# Fitting an antibody to the helices and loops of a GntR family regulator

A protein surface that mixes charges, exposed backbone and small nonpolar patches poses a chemical problem: a binder must replace the water it strips from polar groups while also fitting closely enough to pack. The site considered here, on a GntR family transcriptional regulator from Streptomycetaceae, is such a surface, and the binder is an antibody Fv. All structures are computed, and computation rather than measurement decides whether a swap strengthens, weakens or maintains binding.

Target: MSVRADDPRPPKVQVAAILRDEITSGGIAPGQRLDSVRALALRFGIASQTVTSALKILIEEGVIRSVPNRGYFVQSPTDDPQGSSEYQAIVKRLDEVSEAVRLLTDRVADLEGTVRRDGK

Starting Fv: VH: QVQLQQPGAELVKPGASVKLSCKASGYTFTSYHMNWVKQRPGQGLEWIGNISPASGDTHYNEKFKNKATLTVDTSSSTAYMQLSSLTSDDSAVYYCANFPSDSAYWGQGTLVTVSA VL: DIVMTQAAPSVPVTPGESVSISCRSSKSLLYLLGINLLYWFLQRPGQSPQLLIYRASDRGSGVPDRFSGSGSGTAFTLRISRVEAEDVGVYYCLQSAQLPLTFGAGTKLELK

Here is the predicted structure of the unmutated complex.
Amino acid sequence: MSVRADDPRPPKVQVAAILRDEITSGGIAPGQRLDSVRALALRFGIASQTVTSALKILIEEGVIRSVPNRGYFVQSPTDDPQGSSEYQAIVKRLDEVSEAVRLLTDRVADLEGTVRRDGK
Amino acid sequence: QVQLQQPGAELVKPGASVKLSCKASGYTFTSYHMNWVKQRPGQGLEWIGNISPASGDTHYNEKFKNKATLTVDTSSSTAYMQLSSLTSDDSAVYYCANFPSDSAYWGQGTLVTVSA
Amino acid sequence: DIVMTQAAPSVPVTPGESVSISCRSSKSLLYLLGINLLYWFLQRPGQSPQLLIYRASDRGSGVPDRFSGSGSGTAFTLRISRVEAEDVGVYYCLQSAQLPLTFGAGTKLELK
């Protein structure tokens, strides 16, 4: 994946999205060290400042953490006390609501199709 | 069109070392960590470790930290695993693999046979 | 290390049947955003493993929809509807929630 010029999002947002997807897909495991700012800048063909800005987005989201003199690491649930049970409970509830909305949307679409065919 | 090319077989003597290669093509080599996986004949899969091609940074399964050494050569898009002090327990198929997003790419594996 | 347990070493099946394969982990694989960091792979005889499922429930690119994954936390299931002869092989779960990455011992799907 690479930064695209035809994507309207700023490069920092695109890089954050690419890395977030790699982390949440399991390609970079929790507790694993991310490549350095310099290496990521070379990988994406962008300035180091833009990479730093992208990593700050991921830090604010709790996806990665910065360790002084060590670099950046994929956040582990055990490394974030507030990100443990409370956050996971909220995320679980959001997933349940999202699934219910999806199912209701499908049922409404089915009903709208039936009404359109039967009605005038 | 993504390919991870590995030699089919290596025959080696006990006590020796072997360096296994995994040549990548069809994608940007520095984008994804390269994983190495061991499979003994008729047995399951065991993760050895991985390496970032961009930085050379490595992560090892503790079981293999004194057995395997992972390196990369970005100019040839090739990852390497050196296995040292070989014994019969090291006879296995060794895979390289990466797991981008919704996909996984595996080499075809190198059969290492350690025989006196 | 996270221990991955596939309790059944083999599962006999008749073509056209639906089957389920179980995988349990010694620790939760639940990650941020409600995602479970679990893969399912199929290794057909004489071949490299191939991806079926990632994030416990998402099909890999090009994987037929008769394969589905479910479960959360420590218990996961791979379901294969309408089994075909080409589905014969060994199914492995893999966790990526914690280093080192660890596989289950595998479950062999066999035709009756």
């Amino acid at each position: 994946m690479s930064v695209r010029a035809d994507d309207p999002r700023p490069p920092k947002v695109q890089v954050a999205a690419i890395l977030r997807d790699e982390i949440t897909s399991g390609g970079i495991a929790p507790g694993q060290r991310l490549d350095s700012v310099r290496a990521l800048a070379l990988r994406f063909g962008i300035a180091s400042q833009t990479v730093t800005s992208a990593l700050k987005i991921l830090i604010e989201e709790g996806v990665i953490r910065s360790v002084p003199n060590r670099g950046y690491f994929v956040q582990s649930p055990t490394d974030d006390p507030q990100g443990s049970s409370e956050y996971q409970a909220i995320v679980k509830r959001l997933d349940e609501v999202s699934e219910a909305v999806r199912l209701l949307t499908d049922r409404v679409a089915d009903l709208e199709g039936t009404v359109r065919r039967d009605g005038k | 069109q993504v390919q991870l090319q590995q030699p089919g077989a290596e025959l080696v003597k006990p006590g020796a070392s072997v360096k296994l290669s995994c040549k990548a093509s069809g994608y940007t080599f520095t984008s994804y960590h390269m994983n190495w996986v061991k499979q003994r004949p008729g047995q399951g899969l065991e993760w050895i470790g991985n390496i970032s091609p961009a930085s050379g940074d490595t992560h090892y399964n503790e079981k293999f930290k004194n057995k395997a050494t992972l390196t990369v050569d970005t100019s040839s898009s090739t990852a390497y695993m050196q296995l040292s002090s070989l014994t019969s327990d090291d006879s296995a198929v060794y895979y390289c693999a990466n797991f981008p997003s919704d996909s996984a790419y595996w080499g075809q594996g190198t059969l290492v046979t350690v025989s006196a | 290390d996270i221990v991955m347990t596939q309790a059944a070493p083999s599962v006999p099946v008749t073509p056209g049947e639906s089957v389920s394969i179980s995988c349990r982990s010694s620790k939760s694989l639940l990650y941020l955003l409600g995602i479970n960091l679990l893969y399912w792979f199929l290794q057909r005889p004489g071949q490299s493993p191939q991806l079926l499922i990632y994030r416990a429930s998402d099909r890999g690119s090009g994987v037929p929809d008769r394969f589905s994954g479910s479960g959360s936390g420590t218990a996961f299931t791979l379901r294969i509807s309408r089994v075909e002869a080409e589905d014969v092989g060994v199914y492995y779960c893999l966790q990526s929630a914690q280093l080192p990455l660890t596989f289950g011992a595998g479950t062999k799907l066999e035709l009756k």

H: and L: mark the heavy and light chains, and unprefixed residues belong to the target. Numbering runs sequentially along each chain. Each trial modifies the template, meaning the best design so far.

## 1. H:Ser52Asn

The predicted verdict on H:Ser52Asn is reduced binding. Serine and asparagine both hydrogen-bond to Asp35 from this CDR-H2 position. Elsewhere, H:His59 gains a bond to Gln32 and L:Tyr39 stops packing against Gly26, changes that do not clearly explain the decline.

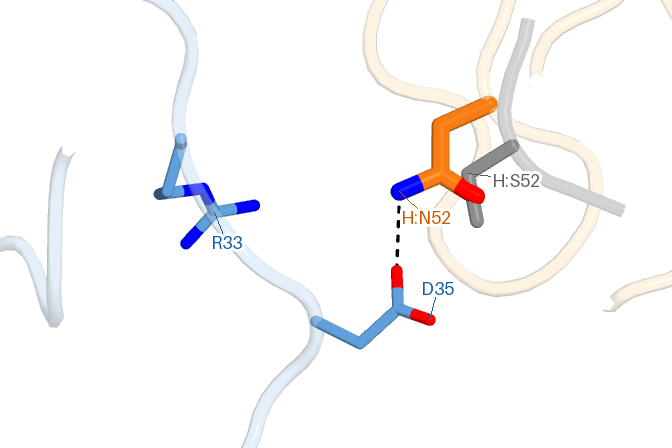
H:Ser52Asn beside Arg33 and Asp35, with the old side chain gray, the new one orange and the target's residues blue. In every panel, a dashed line is a polar contact in that particular model; a bond that most other predictions lack is treated as absent in the text.

## 2. H:His33Arg

H:His33Arg appears beneficial to predicted binding. The CDR-H1 histidine hydrogen-bonds to Gln32, whereas arginine packs against that residue and bonds to the backbone of the target's Arg33. Its length probably lets it do both. H:Tyr32 also gains contact with Glu22, and this variant becomes the template.

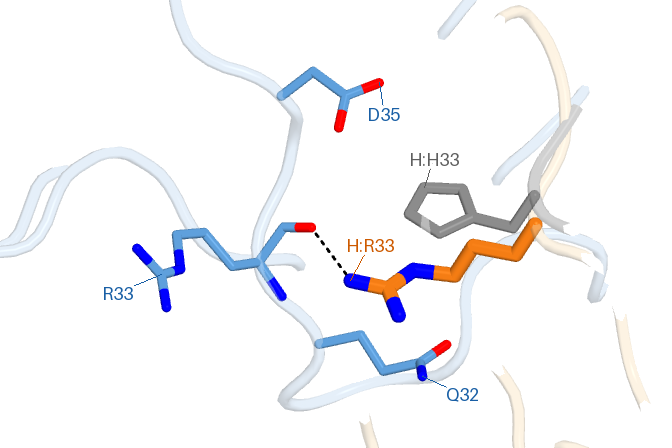
H:His33Arg with the target's Gln32, Arg33 and Asp35.

## 3. H:Ser52Lys + L:Ser96Trp

Modelled engagement of the target by the H:Ser52Lys + L:Ser96Trp variant wanes sharply. In the template, H:Ser52 bonds to Asp35 and L:Ser96, in CDR-L3, rests against Gly26. The variant cannot be placed reliably on the target. Crowding is plausible, but neither swap can be singled out.

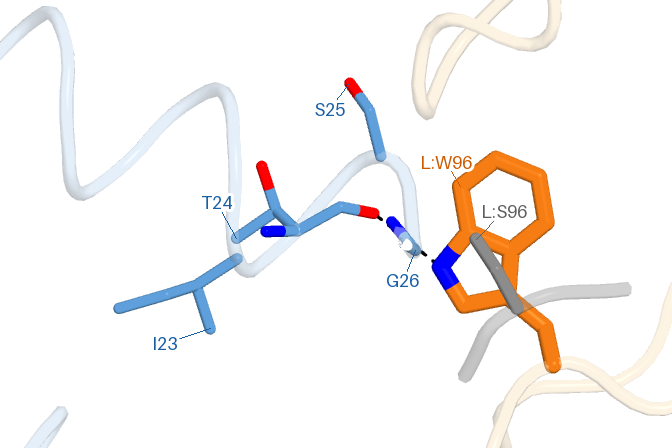
L:Ser96Trp with Ile23, Thr24, Ser25 and Gly26.

## 4. L:Arg55His

Applied to the template, L:Arg55His strongly disfavors predicted binding. This CDR-L2 arginine forms a salt bridge with Asp21 and hydrogen bonds with Thr24 and Ser25. Histidine, shorter and mostly neutral, presumably cannot sustain that network, and no dependable complex emerges.

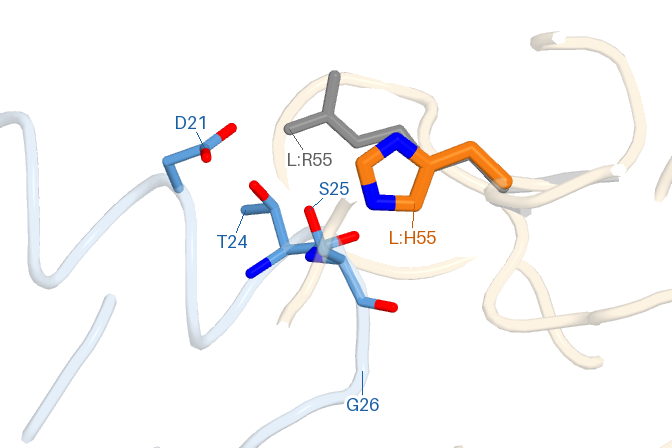
L:Arg55His laid onto the template's pose, with Asp21, Thr24, Ser25 and Gly26.

## 5. H:Asp57Trp + H:Ser101Arg

H:Asp57Trp + H:Ser101Arg leaves the modelled binder about as sticky as before. In CDR-H2, tryptophan trades a salt bridge to the target's Arg33 for packing along Arg33 to Ser36. In CDR-H3, arginine replaces a hydrogen bond to Asp21 with a salt bridge. Gains and losses may cancel, and the pair is not retained.

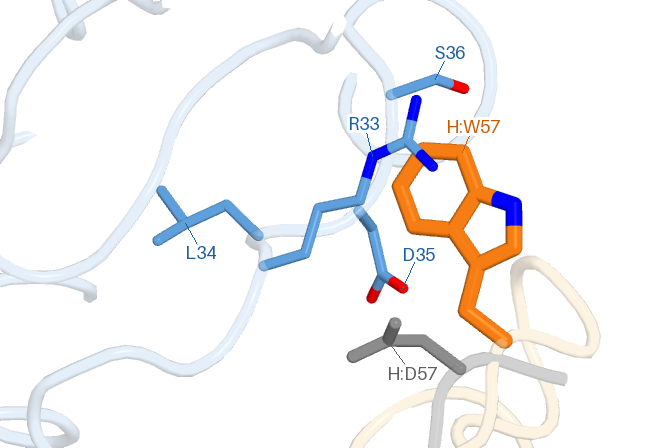
H:Asp57Trp with Arg33, Leu34, Asp35 and Ser36.

## 6. L:Leu37Tyr

The computed verdict on L:Leu37Tyr is essentially unchanged binding. The CDR-L1 leucine lies against Thr24 and Pro30, and tyrosine adds Gly26. However, L:Tyr31 loses its contact with Ile23 and its bond to the Gln75 backbone, perhaps offsetting the gain. The template stands.

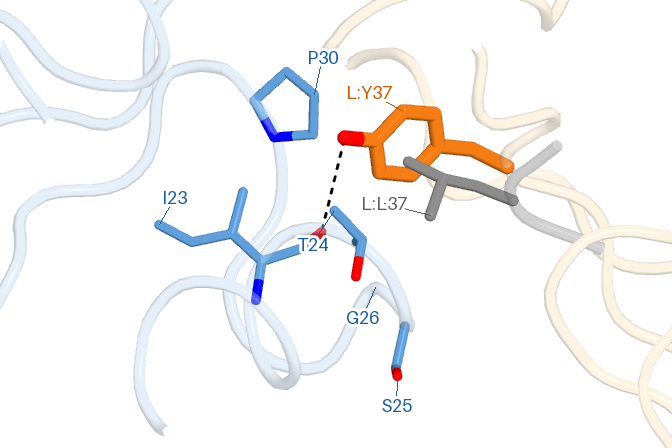
L:Leu37Tyr with Ile23, Thr24, Ser25, Gly26 and Pro30.

## 7. L:Arg55Asn

L:Arg55Asn appears severely detrimental to predicted binding. Like histidine, asparagine yields no trustworthy binding mode. Both can form hydrogen bonds, so what Asp21, Thr24 and Ser25 seem to require is arginine's reach and positive charge.

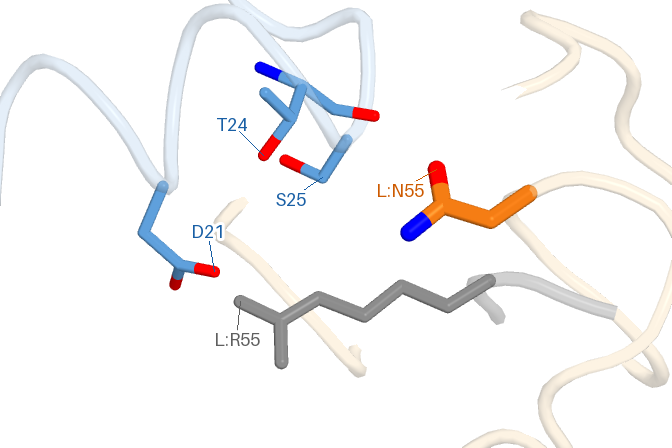
L:Arg55Asn with Asp21, Thr24 and Ser25.

## 8. L:Tyr31Trp

Predicted engagement by the L:Tyr31Trp variant persists at about the same level. This CDR-L1 tyrosine packs against Ile23 and Pro30 and bonds to the Gln75 backbone. Tryptophan preserves these interactions and also reaches Val63, Val74 and Pro77. The wider contact brings no evident advantage, so tyrosine stays.

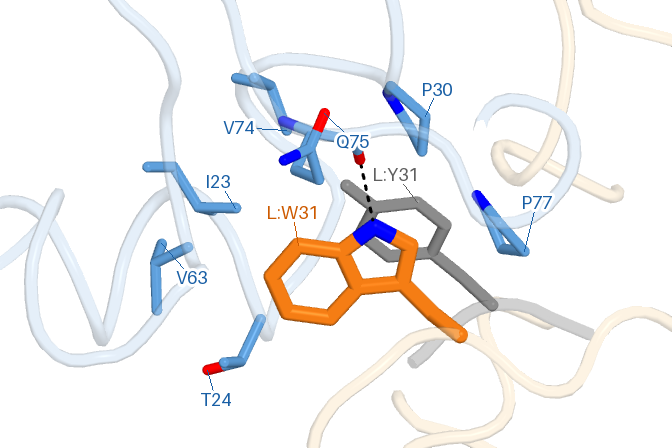
L:Tyr31Trp with Ile23, Thr24, Pro30, Val63, Val74, Gln75 and Pro77.

## 9. L:Ala97Leu

Applied to the template, L:Ala97Leu favors computed binding. The CDR-L3 alanine only grazes Pro30, while leucine extends to pack against Pro77. Covering a nonpolar proline ring is the likely benefit, and the swap is carried forward.

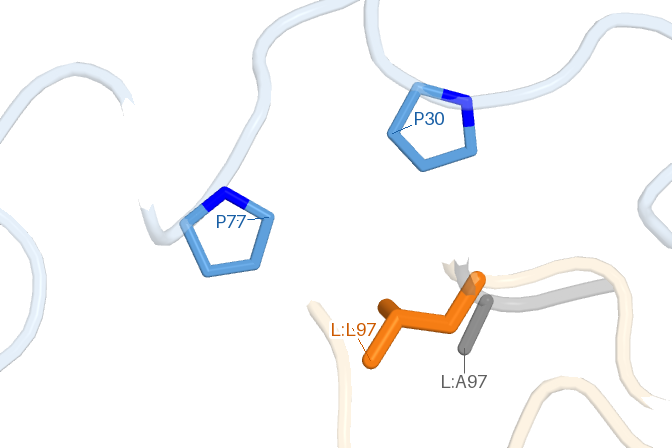
L:Ala97Leu with Pro30 and Pro77.

## 10. L:Tyr31Val

L:Tyr31Val renders the binder far less sticky in the model. Tyrosine now lies against Pro30 and Pro77 and bonds to the Gln75 backbone, but valine holds no lasting contact. The distant salt bridge from H:Asp57 to the target's Arg33 also disappears. Since tryptophan is tolerated, the position seems to need a large ring that can donate a hydrogen bond.

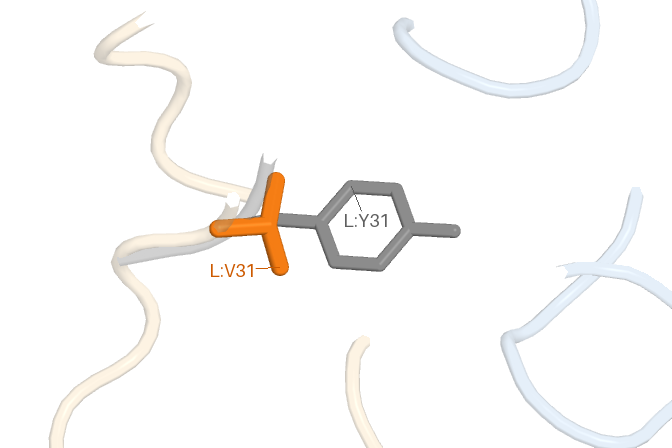
L:Tyr31Val, with the old binder laid onto the new pose and no target residue close enough to draw.

## 11. H:Arg33Ser

The predicted verdict on H:Arg33Ser is weaker binding. Serine keeps neither the packing against Gln32 nor the bond to the target's Arg33 backbone, and H:Asn50 loses its own bond to Gln32. With histidine also inferior to arginine, reach appears to matter here.

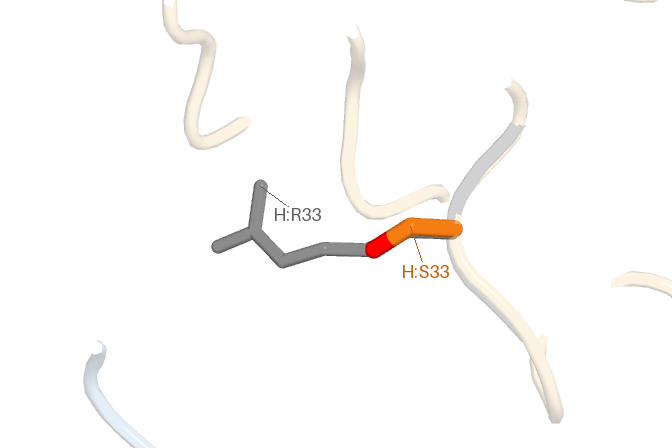
H:Arg33Ser, with the old binder laid onto the new pose and no target residue near enough to show.

## 12. L:Leu32Gly + L:Ser96Ile

L:Leu32Gly + L:Ser96Ile appears highly detrimental to modelled binding. The CDR-L1 leucine brushes Gly62, Val63, Gln75 and Tyr87, of which glycine grazes only the last. Isoleucine firms up serine's marginal contact with Gly26, but L:Tyr39 loses its bond to that residue's backbone and L:Leu99 leaves Ala29. A loosened loop or an awkward branched side chain could be responsible; the trial cannot separate them.

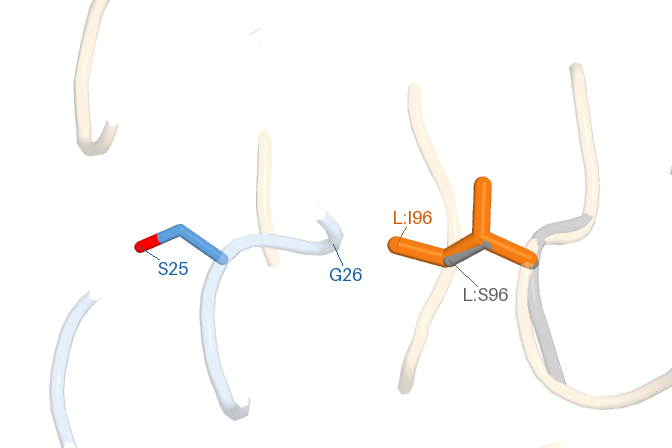
L:Ser96Ile with Ser25 and Gly26, the old binder laid onto the new pose.

## 13. H:Ser101Gly

Computed engagement by the H:Ser101Gly variant wanes. Serine hydrogen-bonds to Asp21, whereas glycine merely skims Ser25. The missing donor is the simplest explanation, consistent with arginine being accommodated here in trial 5.

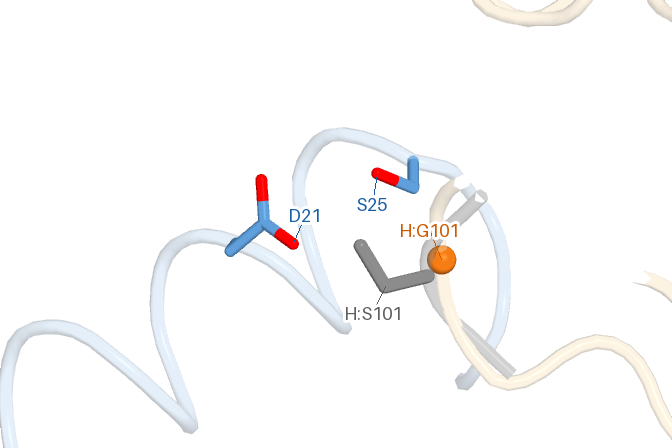
H:Ser101Gly with Asp21 and Ser25.

## 14. L:Gly34Tyr

Applied to the template, L:Gly34Tyr is roughly neutral for predicted binding. This CDR-L1 glycine scarcely meets Tyr87, and tyrosine finds no stable partner. The position seems peripheral, and the swap is not kept.

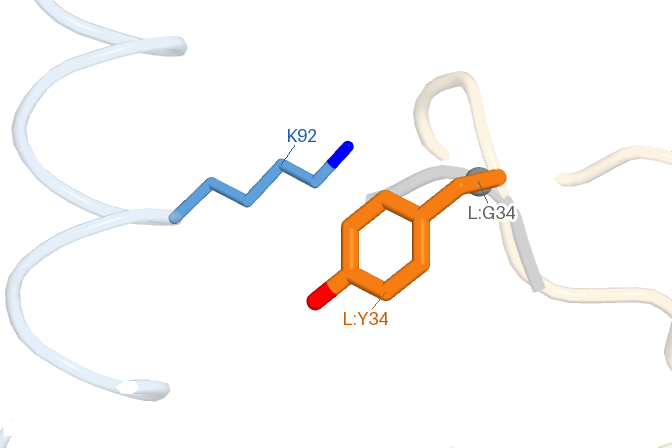
L:Gly34Tyr with Lys92, the old binder laid onto the new pose.

## 15. L:Leu37Tyr + L:Ser96Tyr

L:Leu37Tyr + L:Ser96Tyr renders the modelled binder stickier and gives a new template. Where serine made only glancing contacts, L:Tyr96 lies along Thr24, Ser25 and Gly26 and bonds to the Thr24 backbone. L:Tyr37 keeps leucine's contact with Pro30 but gives up Thr24, while L:Tyr31 shifts its backbone bond from Gln75 to Ser76.

Because L:Leu37Tyr alone is neutral on an earlier template, L:Tyr96 is the likelier source of the gain, although the two may cooperate. Its fit also suggests that bulk at position 96 need not explain trial 3.

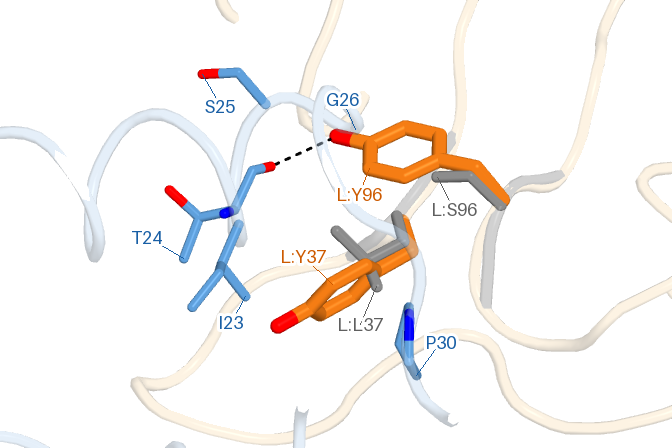
L:Ser96Tyr and L:Leu37Tyr with Ile23, Thr24, Ser25, Gly26 and Pro30, the old binder laid onto the new pose.

## 16. L:Leu33Asp

The computed verdict on L:Leu33Asp is greatly reduced binding. This CDR-L1 leucine packs against Arg20 and Val63, and with aspartate no credible complex is found. Although Arg20 offers an opposite charge, the patch probably favors nonpolar contact and penalizes a buried carboxylate.

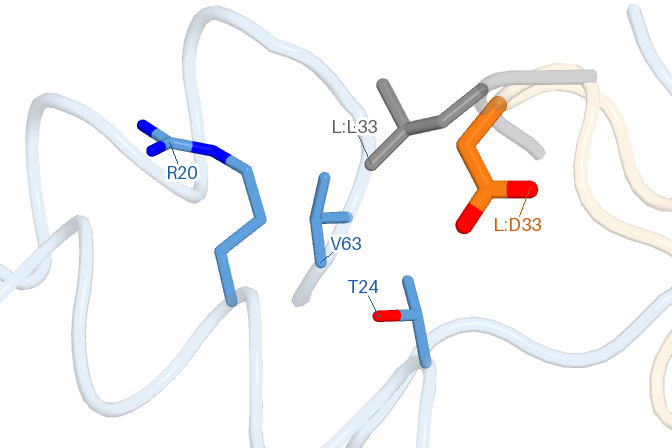
L:Leu33Asp laid onto the template's pose, with Arg20, Thr24 and Val63.

## 17. H:Ser31Gln + H:Asp57Glu

H:Ser31Gln + H:Asp57Glu appears detrimental to predicted binding. Glutamine in CDR-H1 meets Arg43 as serine does, and glutamate preserves the salt bridge to the target's Arg33. However, H:Ala54 loses contact with Asp35 and L:Leu99 with Ala29. The longer side chains may displace the binder, but neither is individually implicated.

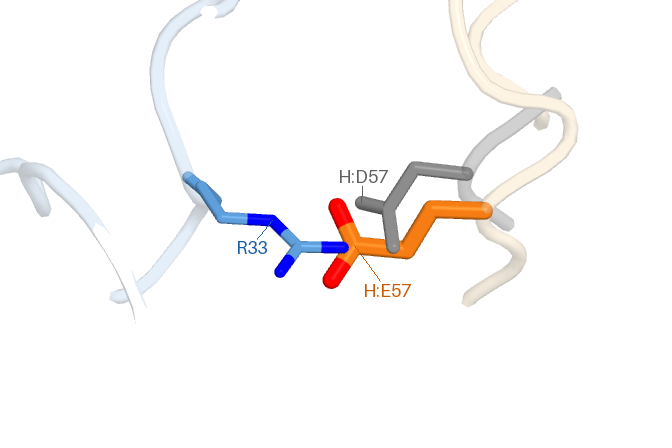
H:Asp57Glu with the target's Arg33.

## What the target asks of a binder

The best design is the template from trial 15, carrying H:His33Arg + L:Leu37Tyr + L:Ser96Tyr + L:Ala97Leu. It has a confidently modelled interface and is predicted to bind far better than the starting Fv.

Final Fv: VH: QVQLQQPGAELVKPGASVKLSCKASGYTFTSYRMNWVKQRPGQGLEWIGNISPASGDTHYNEKFKNKATLTVDTSSSTAYMQLSSLTSDDSAVYYCANFPSDSAYWGQGTLVTVSA VL: DIVMTQAAPSVPVTPGESVSISCRSSKSLLYLLGINYLYWFLQRPGQSPQLLIYRASDRGSGVPDRFSGSGSGTAFTLRISRVEAEDVGVYYCLQYLQLPLTFGAGTKLELK

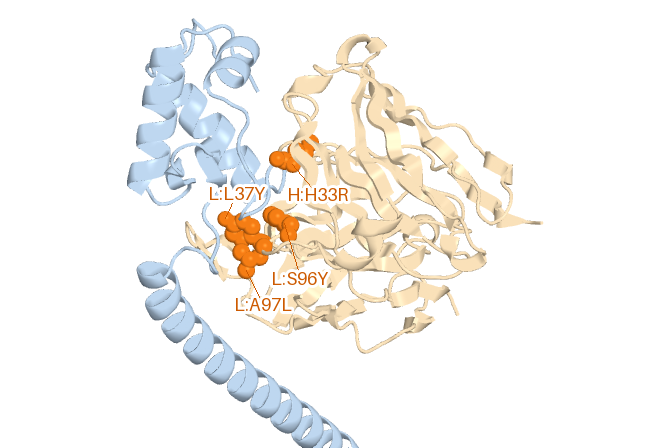
The final complex, with the target pale blue, the binder pale orange and side chains that differ from the start as orange spheres.

The predictions favor long hydrogen-bond donors at two polar sites: L:Arg55 for Asp21, Thr24 and Ser25, and H:Arg33 for Gln32 and the adjoining backbone. They also favor a donor at H:101 for Asp21 and a small serine at H:52 for Asp35.

Packing falls mainly to the light chain. The models prefer tyrosine or tryptophan at L:31 beside Gln75 to Pro77, leucine at L:33 against Arg20 and Val63, and leucine at L:97 against Pro77. Tyrosines at L:37 and L:96 together cover Pro30 and Thr24 to Gly26.

The changes to avoid, on these predictions, are shortening either arginine, shrinking L:Tyr31, removing the H:101 side chain and placing a carboxylate at L:33. Added bulk alone is no dependable route to better computed binding.